Side-chain swaps in a nanobody against a GNAT family N-acetyltransferase

Target, a GNAT family N-acetyltransferase from Thermomonosporaceae: MGDDQRSWTGPGGLRVTAVRLTGAHRVWAEFAGVRGESALLATRDGAFVGRGYYPSVAELGEVIDLAELRMR

Starting nanobody, numbered sequentially rather than by an antibody scheme: QVQLQESGGGLVQPGGSLRLSCAASGFTFSDYSMYWVRQAPEKGLEWVSTISPNGDETYYKESVKGRFTVSRDNAKNTLYLQMNSLKPEDAAQYYCATANYSPSGKFTHYRGQGTQVTVSS

Folding the sequences together gives this model.
Amino acid sequence: MGDDQRSWTGPGGLRVTAVRLTGAHRVWAEFAGVRGESALLATRDGAFVGRGYYPSVAELGEVIDLAELRMR
Amino acid sequence: QVQLQESGGGLVQPGGSLRLSCAASGFTFSDYSMYWVRQAPEKGLEWVSTISPNGDETYYKESVKGRFTVSRDNAKNTLYLQMNSLKPEDAAQYYCATANYSPSGKFTHYRGQGTQVTVSS
């Protein structure tokens, strides 16, 4: 499906991607304590930042500076 | 192929300490964030700690902060977890793990077979 293109980039290779929690995403999100249909995945040059998956913008903002993100 | 091998688990009394190790091979270890996750029978999978590729950022589950220390030695391709002041609730199978999610959307992930930590009075 073409509706998963929502992502943002930031300095230092930072990327945030809205992902559906299926397949490997679901398994790894469960490790991070995140359940549901979707999550925000934070990476820096591909490597997960913090616990990786975040259930909300508010929780993500505790780990990264949201003001530095730009829409792709 | 990628291999992750945990060691250092065992039986310890409450308040005791253990140091877990994870030997990595088959990938460029210093390019990856590394994780400790754990699983106990009464609880699902649980994230414990993350360390950045160069080791300068560390993250911990709140209940282990101040007791656990994650570290890495990139020259030896080894990840560590120092666990102090162990409690019965820390008893679990501990896994080291890594994942990468590329800009192209490719998801690469690896996990070891685990090492058992048992805490008993």

All structures and binding outcomes here are computed, not measured.

1. In the nanobody's CDR3, Asn100 rests against the target's Gly46 and hydrogen-bonds to its backbone. What does swapping Asn100 to Met do? Prediction: The variant is expected to bind more weakly. It has no reliable modelled pose, so its contacts are unknown; a flexible methionine may offer nothing in place of the amide's hydrogen bond. The template, meaning the best design so far and the basis of each trial, remains the starting nanobody.

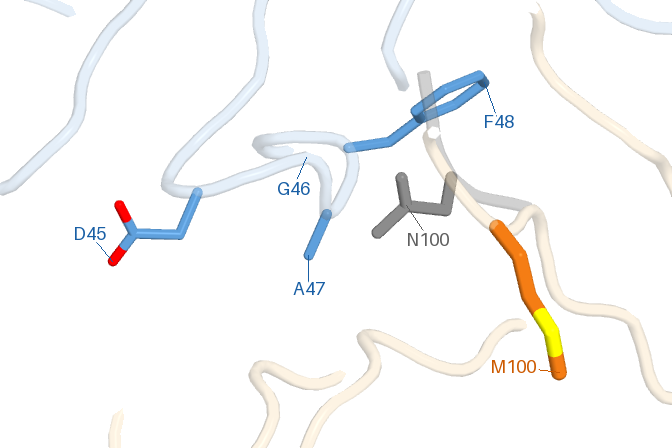
Asn100 to Met, laid onto the template's pose, with the old side chain gray, the new one orange and target residues Asp45, Gly46, Ala47 and Phe48 blue. In every panel, a dashed line is a polar contact in that particular model; the description keeps to bonds found in a majority of the models.

2. Phe107, also in CDR3, sits against the target's Ala24, His25, Trp28 and Phe48. How does Phe107 to Ile fare? Prediction: The swap is predicted to be deleterious and is dropped. The variant cannot be placed on the target with confidence, but a branched aliphatic group is plausibly a poor substitute for a flat ring among aromatic neighbours.

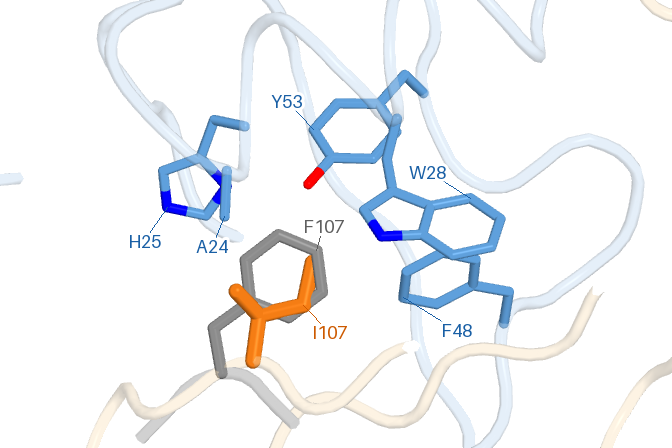
Phe107 to Ile, with target residues Ala24, His25, Trp28 and Phe48.

3. His109 in CDR3 leans on the target's Trp28. What follows from His109 to Asp? Prediction: This design is predicted to bind more tightly and becomes the template. Asp109 keeps the contact with Trp28 and adds a hydrogen bond to it. A carboxylate is a good acceptor for the indole NH of tryptophan, which probably accounts for the gain.

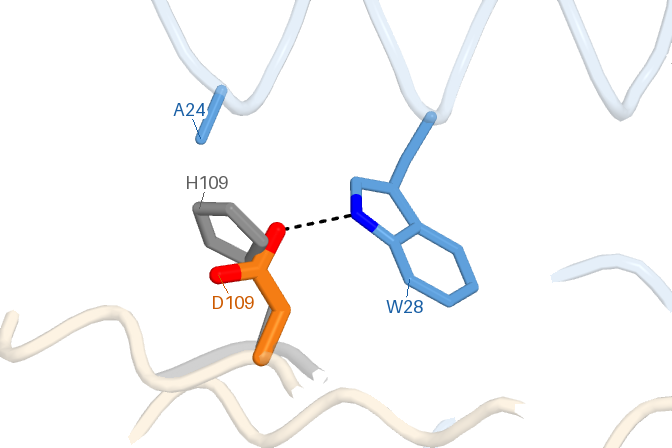
His109 to Asp, beside target residues Ala24 and Trp28.

4. With Asp109 in place, the binder's Phe107 still meets the target's Ala24, His25, Trp28 and Phe48. What is the effect of Phe107 to Leu? Prediction: Weaker binding is expected, so phenylalanine stays. Leu107 reaches Ala24, His25 and Phe48 but not Trp28. Leucine is hydrophobic too, yet it seems to lack the breadth to span this patch.

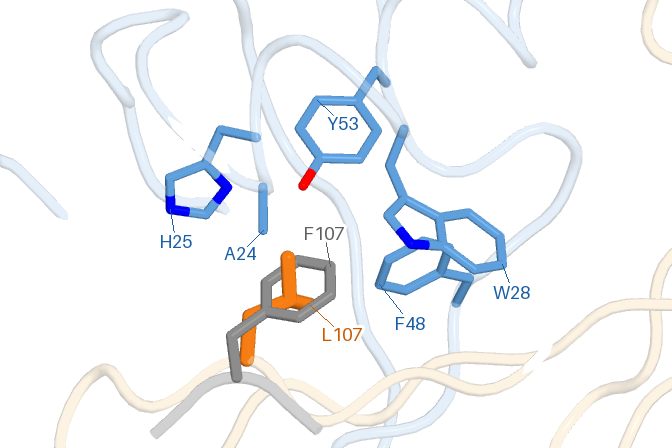
Phe107 to Leu, among target residues Ala24, His25, Trp28 and Phe48.

5. The binder's Asn100 touches the target's Gly46 and hydrogen-bonds to its backbone. Does Asn100 to Tyr help or hurt? Prediction: The swap is predicted to be beneficial, and Tyr100 joins Asp109 in the template. Tyrosine lies against Gly46 without the hydrogen bond, so that bond appears dispensable. Glycine leaves its backbone exposed, and a flat ring may cover it better than asparagine or methionine can.

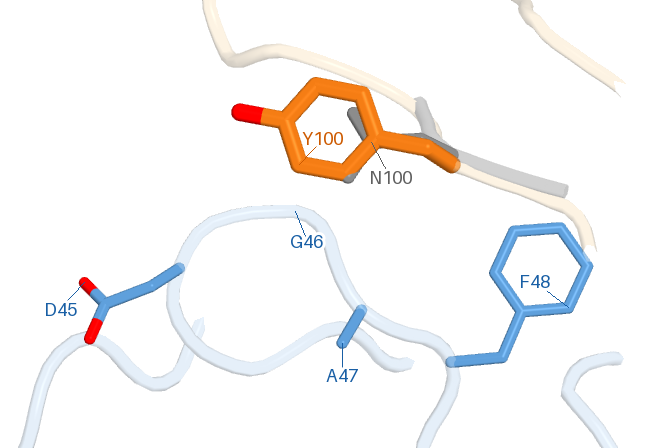
Asn100 to Tyr, along the target loop from Asp45 to Phe48.

6. Thr98 in CDR3 only grazes the target's Trp28. How does Thr98 to Ile turn out? Prediction: The variant is predicted to bind much more weakly and is set aside. Ile98 is just as marginal a partner for Trp28, while the binder's Tyr35 loses its packing against the target's Arg51. The contacts at position 98 do not explain so large a drop; an indirect effect on loop shape is possible.

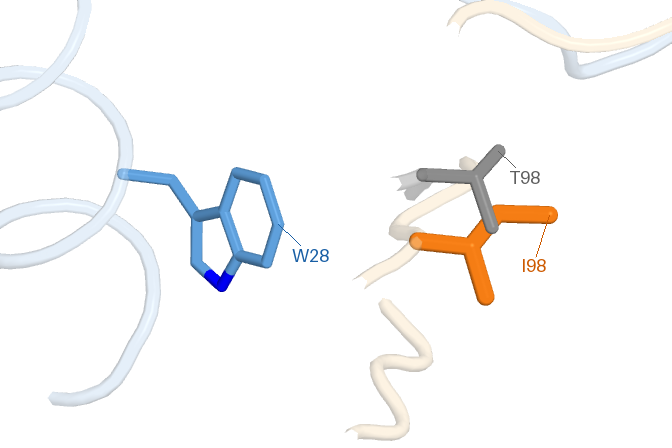
Thr98 to Ile, shown with the target's Trp28.

7. In the template, Tyr101 of CDR3 hydrogen-bonds to the target's Gln5, lies against its His25 and Leu41, and shares a backbone-to-backbone hydrogen bond with its Gly46. What happens with Tyr101 to Gln? Prediction: The computed effect is strongly deleterious, and tyrosine is retained. Gln101 keeps only the backbone bond, which needs no particular side chain. Losing the ring's packing and the bond to Gln5 is the likely cost.

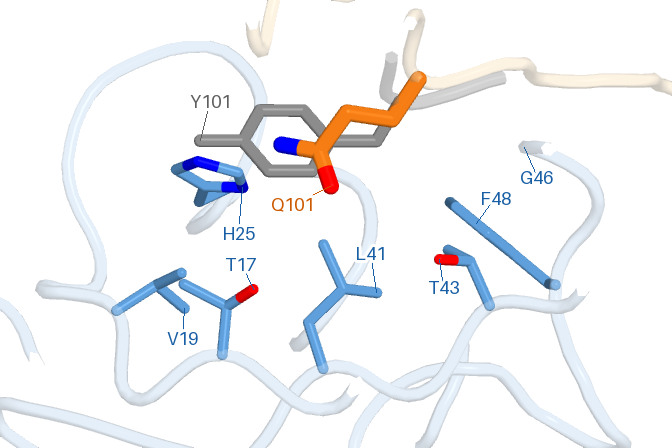
Tyr101 to Gln, with target residues including His25, Leu41 and Gly46.

8. The binder's Tyr100 lies against the target's Gly46. What does Tyr100 to Glu bring? Prediction: Much weaker binding is predicted, leaving the template as it is. Glu100 still touches Gly46, but the binder's Tyr35 no longer rests against the target's Arg51. Glutamate lacks a flat ring, and its negative charge may be unwelcome near the target's Asp45.

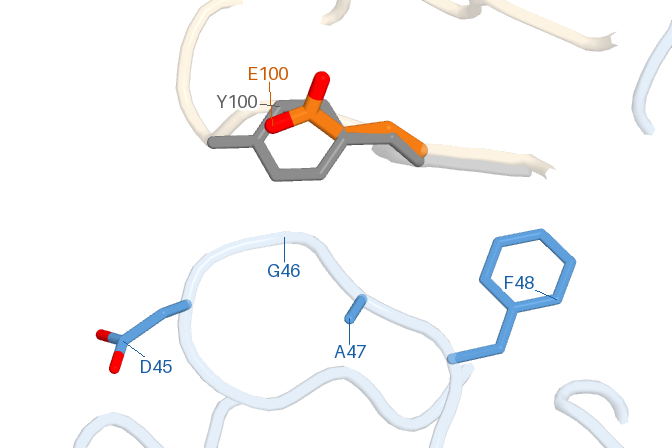
Tyr100 to Glu, beside target residues Asp45, Gly46, Ala47 and Phe48.

9. Thr50 in the binder's CDR2 touches the target's Gly50 and hydrogen-bonds to its backbone. How does Thr50 to Ile compare? Prediction: The variant is expected to bind more weakly and is not kept. Ile50 meets the target's Ala32 and Arg51 instead, and the interface rearranges. The binder's Tyr32 and Tyr35 gain contacts with the target's Ala47 and Phe31, respectively, and its Ser33 bonds to the backbone of the target's Gly50. However, the binder's Tyr35 and Trp47 lose their packing against Arg51, and Trp47 loses its backbone bond with Phe31. Threonine's hydroxyl may help hold the two surfaces in register.

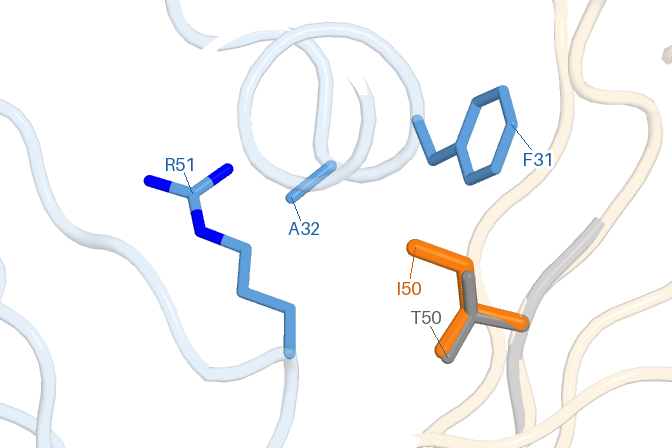
Thr50 to Ile, with the old binder laid onto the new pose near target residues Phe31, Ala32 and Arg51.

10. In the template carrying Tyr100 and Asp109, Phe107 contacts the target's Ala24, His25, Trp28 and Phe48. What does Phe107 to Ile do in this setting? Prediction: As in trial 2, it is predicted to be deleterious and is dropped. Ile107 reaches only Ala24 and His25. The binder's Tyr101 picks up the target's Thr43, but its Ala97 parts from the target's Trp28, and its Tyr35 loses a hydrogen bond to the backbone of the target's Arg51. Reduced packing against Trp28 and Phe48 is a likely cause.

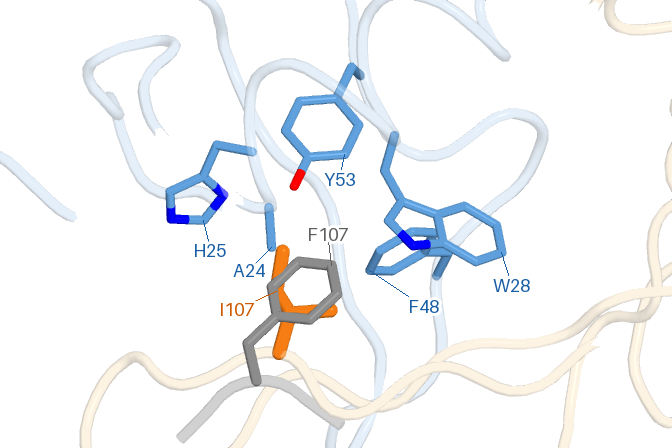
Phe107 to Ile, set against target residues Ala24, His25, Trp28 and Phe48.

11. The binder's Thr50 both touches and hydrogen-bonds to the target's Gly50. What comes of Thr50 to Asp? Prediction: The swap is predicted to be strongly deleterious, so threonine stays. No dependable pose emerges. Unlike a hydroxyl, a carboxylate cannot donate a hydrogen bond, and burying its charge here may be costly.

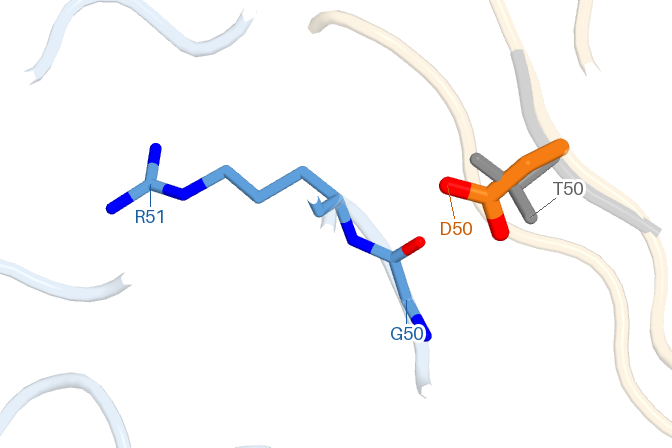
Thr50 to Asp, laid onto the template's pose beside target residues Gly50 and Arg51.

12. Ala99 in CDR3 sits against the target's Trp28 and Phe48. How does the design respond to Ala99 to Lys? Prediction: It is expected to bind much more weakly, and the swap is discarded. The modelled complex is too uncertain to yield contacts. A long, charged side chain probably fits badly where a methyl group meets aromatic rings.

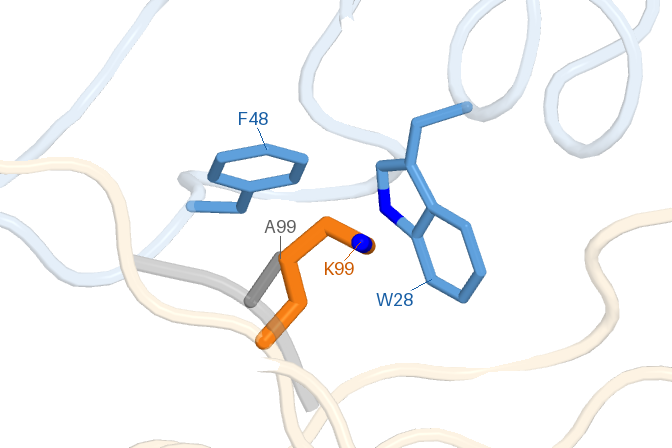
Ala99 to Lys, next to target residues Trp28 and Phe48.

13. The binder's Tyr101 engages the target's Gln5, His25 and Leu41, and pairs its backbone with that of the target's Gly46. What is the result of Tyr101 to Ser? Prediction: Binding is predicted to be much weaker, and Tyr101 remains. Serine, like glutamine, preserves only the backbone bond. Together these trials suggest that polarity cannot replace the reach and surface of the ring.

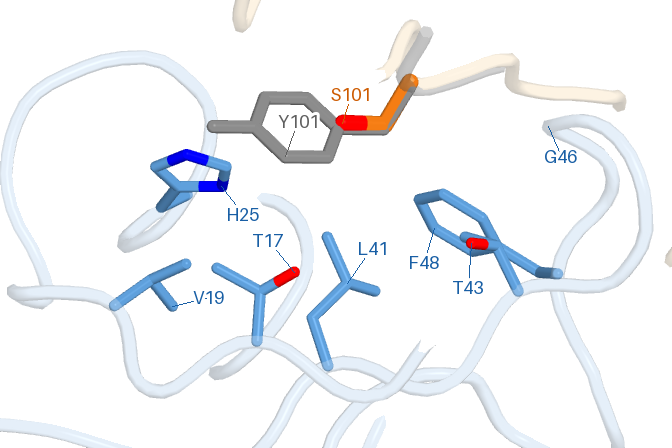
Tyr101 to Ser, with target residues including His25, Leu41 and Gly46.

14. Tyr35 in CDR1 presses against the target's Trp28, Phe48 and Arg51, and hydrogen-bonds to the target backbone at Gly50 and Arg51. Where does Tyr35 to Gly lead? Prediction: The computed effect is deleterious, and the template is unchanged. Gly35 makes no consistent contact with the target. Removing the side chain probably leaves a gap beside Trp28 and Phe48.

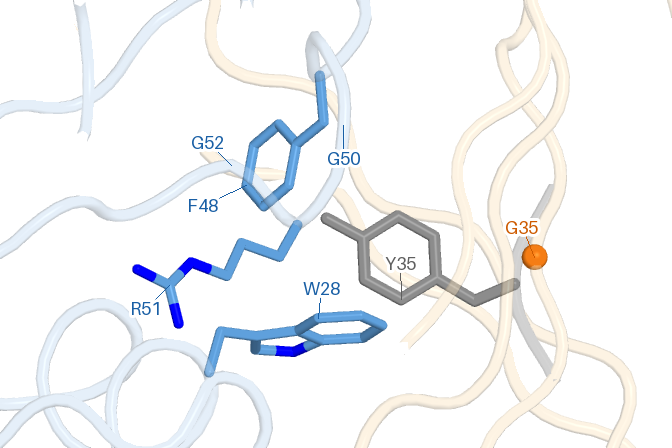
Tyr35 to Gly, with target residues Trp28, Phe48, Gly50 and Arg51.

15. The binder's Asp109 rests against the target's Trp28 and hydrogen-bonds to it. What does Asp109 to Leu do? Prediction: The variant is predicted to bind much more weakly, so aspartate is kept. Its placement on the target is unresolved. Leucine's side chain cannot accept a hydrogen bond, which fits the idea that Trp28 needs a polar partner at this position.

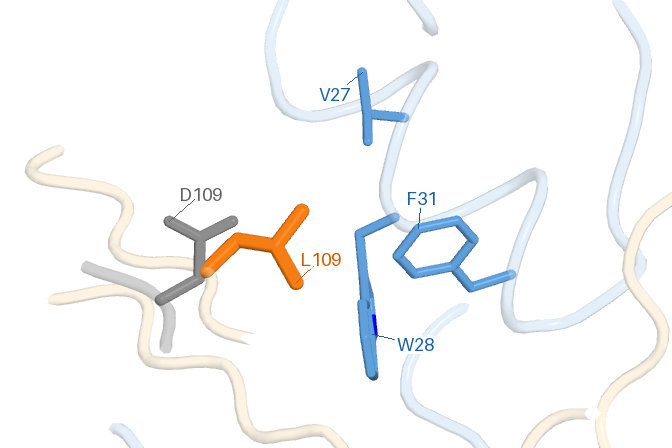
Asp109 to Leu, near target residues Val27, Trp28 and Phe31.

16. The binder's Tyr35 contacts the target's Trp28, Phe48 and Arg51, with hydrogen bonds to the target backbone at Gly50 and Arg51. How does Tyr35 to Ile fare? Prediction: This design is predicted to bind much more tightly and becomes the template. Ile35 keeps Trp28 and Phe48 while giving up Arg51 and the hydrogen bonds. Elsewhere, the binder's Trp47 gains contact with the target's Gly50, and its Tyr59 with the target's Val49. A compact hydrophobic group may let the surfaces settle closer while still filling the space that glycine leaves empty.

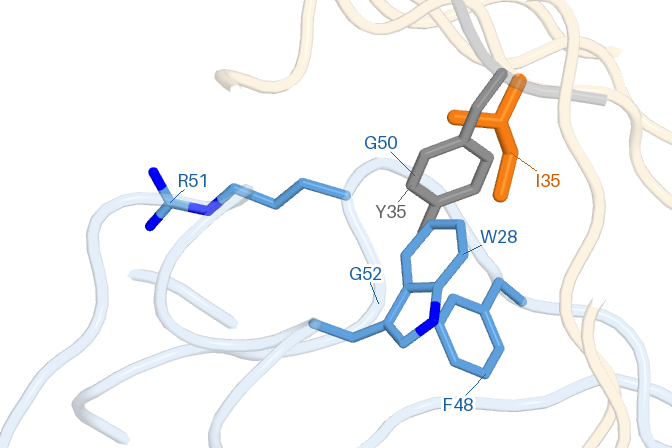
Tyr35 to Ile, with target residues Trp28, Phe48, Gly50 and Arg51.

17. With Ile35 in the template, the binder's Thr50 retains its contact and hydrogen bond with the target's Gly50. What is the effect of Thr50 to Lys? Prediction: The swap is expected to be strongly deleterious and is not carried forward. There is no trustworthy pose to inspect. Lysine may be too long for the site, and it could bring positive charge close to the target's Arg51.

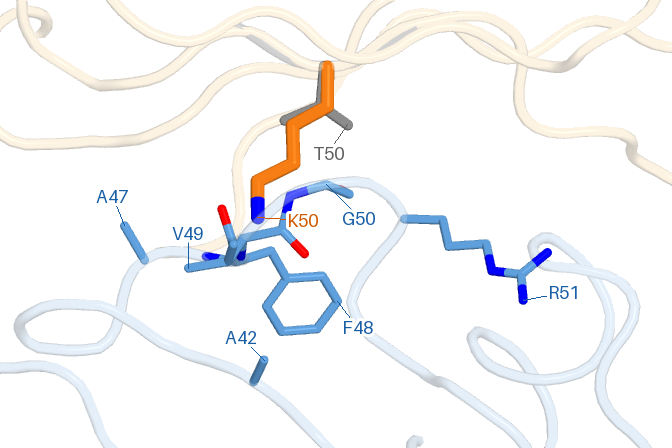
Thr50 to Lys, laid onto the template's pose along target residues Ala47 to Arg51.

18. The binder's Thr50 lies against the target's Gly50, hydrogen-bonded to its backbone. What about Thr50 to Tyr? Prediction: Much weaker binding is predicted, and threonine stays. Tyr50 bonds instead to the backbone of the target's Phe48 and touches its Val49 and Gly50. The binder's Val37 and Trp47 gain contact with the target's Phe31, but its Ile35, Trp47 and Pro53 lose the target's Phe48, Gly50 and Ala47, respectively. The bulky ring seems to make its own contacts at its neighbours' expense.

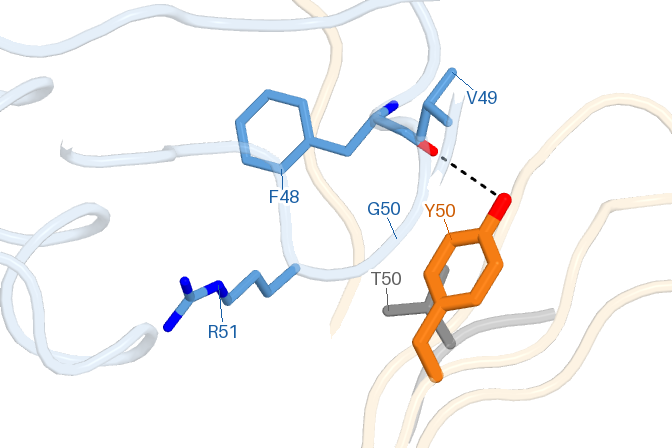
Thr50 to Tyr, beside target residues Phe48, Val49, Gly50 and Arg51.

19. The binder's Phe107 spans the target's Ala24, His25, Trp28 and Phe48. What follows from Phe107 to Val? Prediction: The swap is predicted to be strongly deleterious and is dropped. Val107 reaches only Ala24. The binder's Val37 and Arg111 gain contact with the target's Phe31, but this apparently cannot make up for leaving the aromatic patch uncovered.

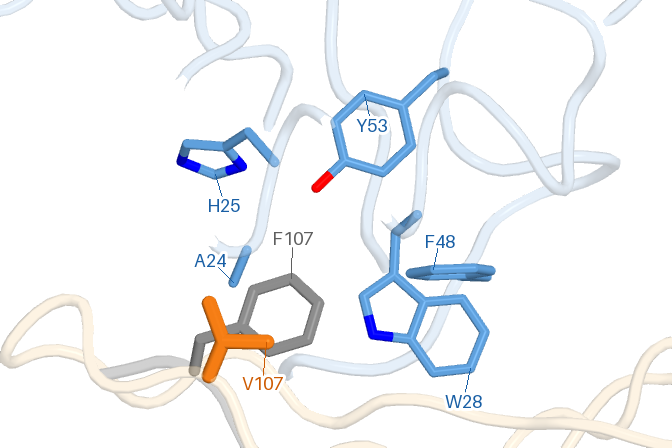
Phe107 to Val, with target residues Ala24, His25, Trp28 and Phe48.

The best design overall combines Tyr35 to Ile, Asn100 to Tyr and His109 to Asp. It has a confidently modelled interface and is predicted to bind much more tightly than the starting nanobody.

Its sequence: QVQLQESGGGLVQPGGSLRLSCAASGFTFSDYSMIWVRQAPEKGLEWVSTISPNGDETYYKESVKGRFTVSRDNAKNTLYLQMNSLKPEDAAQYYCATAYYSPSGKFTDYRGQGTQVTVSS

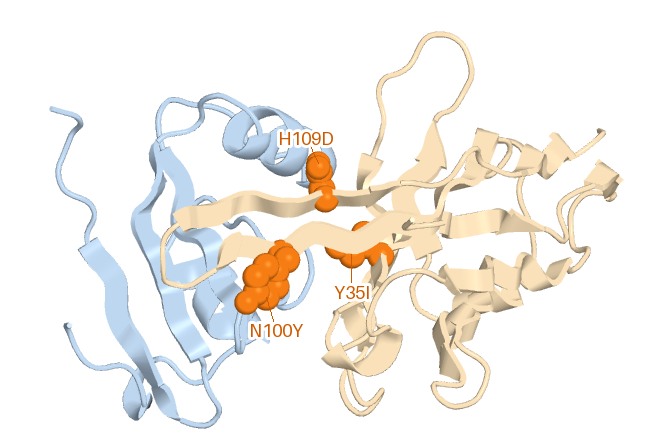
The whole final complex, with the target pale blue, the binder pale orange and the side chains that differ from the start as orange spheres.

Against this target, the predictions favor a binder that surrounds the target's Trp28 and Phe48 with well-fitted nonpolar groups. On the nanobody, that means a compact hydrophobic side chain at position 35, a small one at 99 and an aromatic ring at 107. Beside them, a hydrogen-bond acceptor at 109, here aspartate, appears to suit the tryptophan.

Along the target loop from Gly46 to Arg51, the predictions favor tyrosines at binder positions 100 and 101, the first covering Gly46 and the second reaching the target's His25 and Leu41. Binder position 50 does best with threonine, which is small, uncharged and able to bond to the target backbone. The binder's Ser33, Leu45, Trp47, Pro53, Tyr59 and Ala97 complete the modelled interface, though no trial tests them.

The swaps to avoid, by these predictions, are aliphatic replacements for Phe107, smaller polar ones for Tyr101, charge or added bulk at 50, lysine at 99, methionine or glutamate at 100, leucine at 109 and glycine at 35. Thr98 is also preferred to isoleucine despite its marginal contact. Fit can seemingly outweigh hydrogen bonding, since the favored residues at 35 and 100 both give up bonds to the target backbone.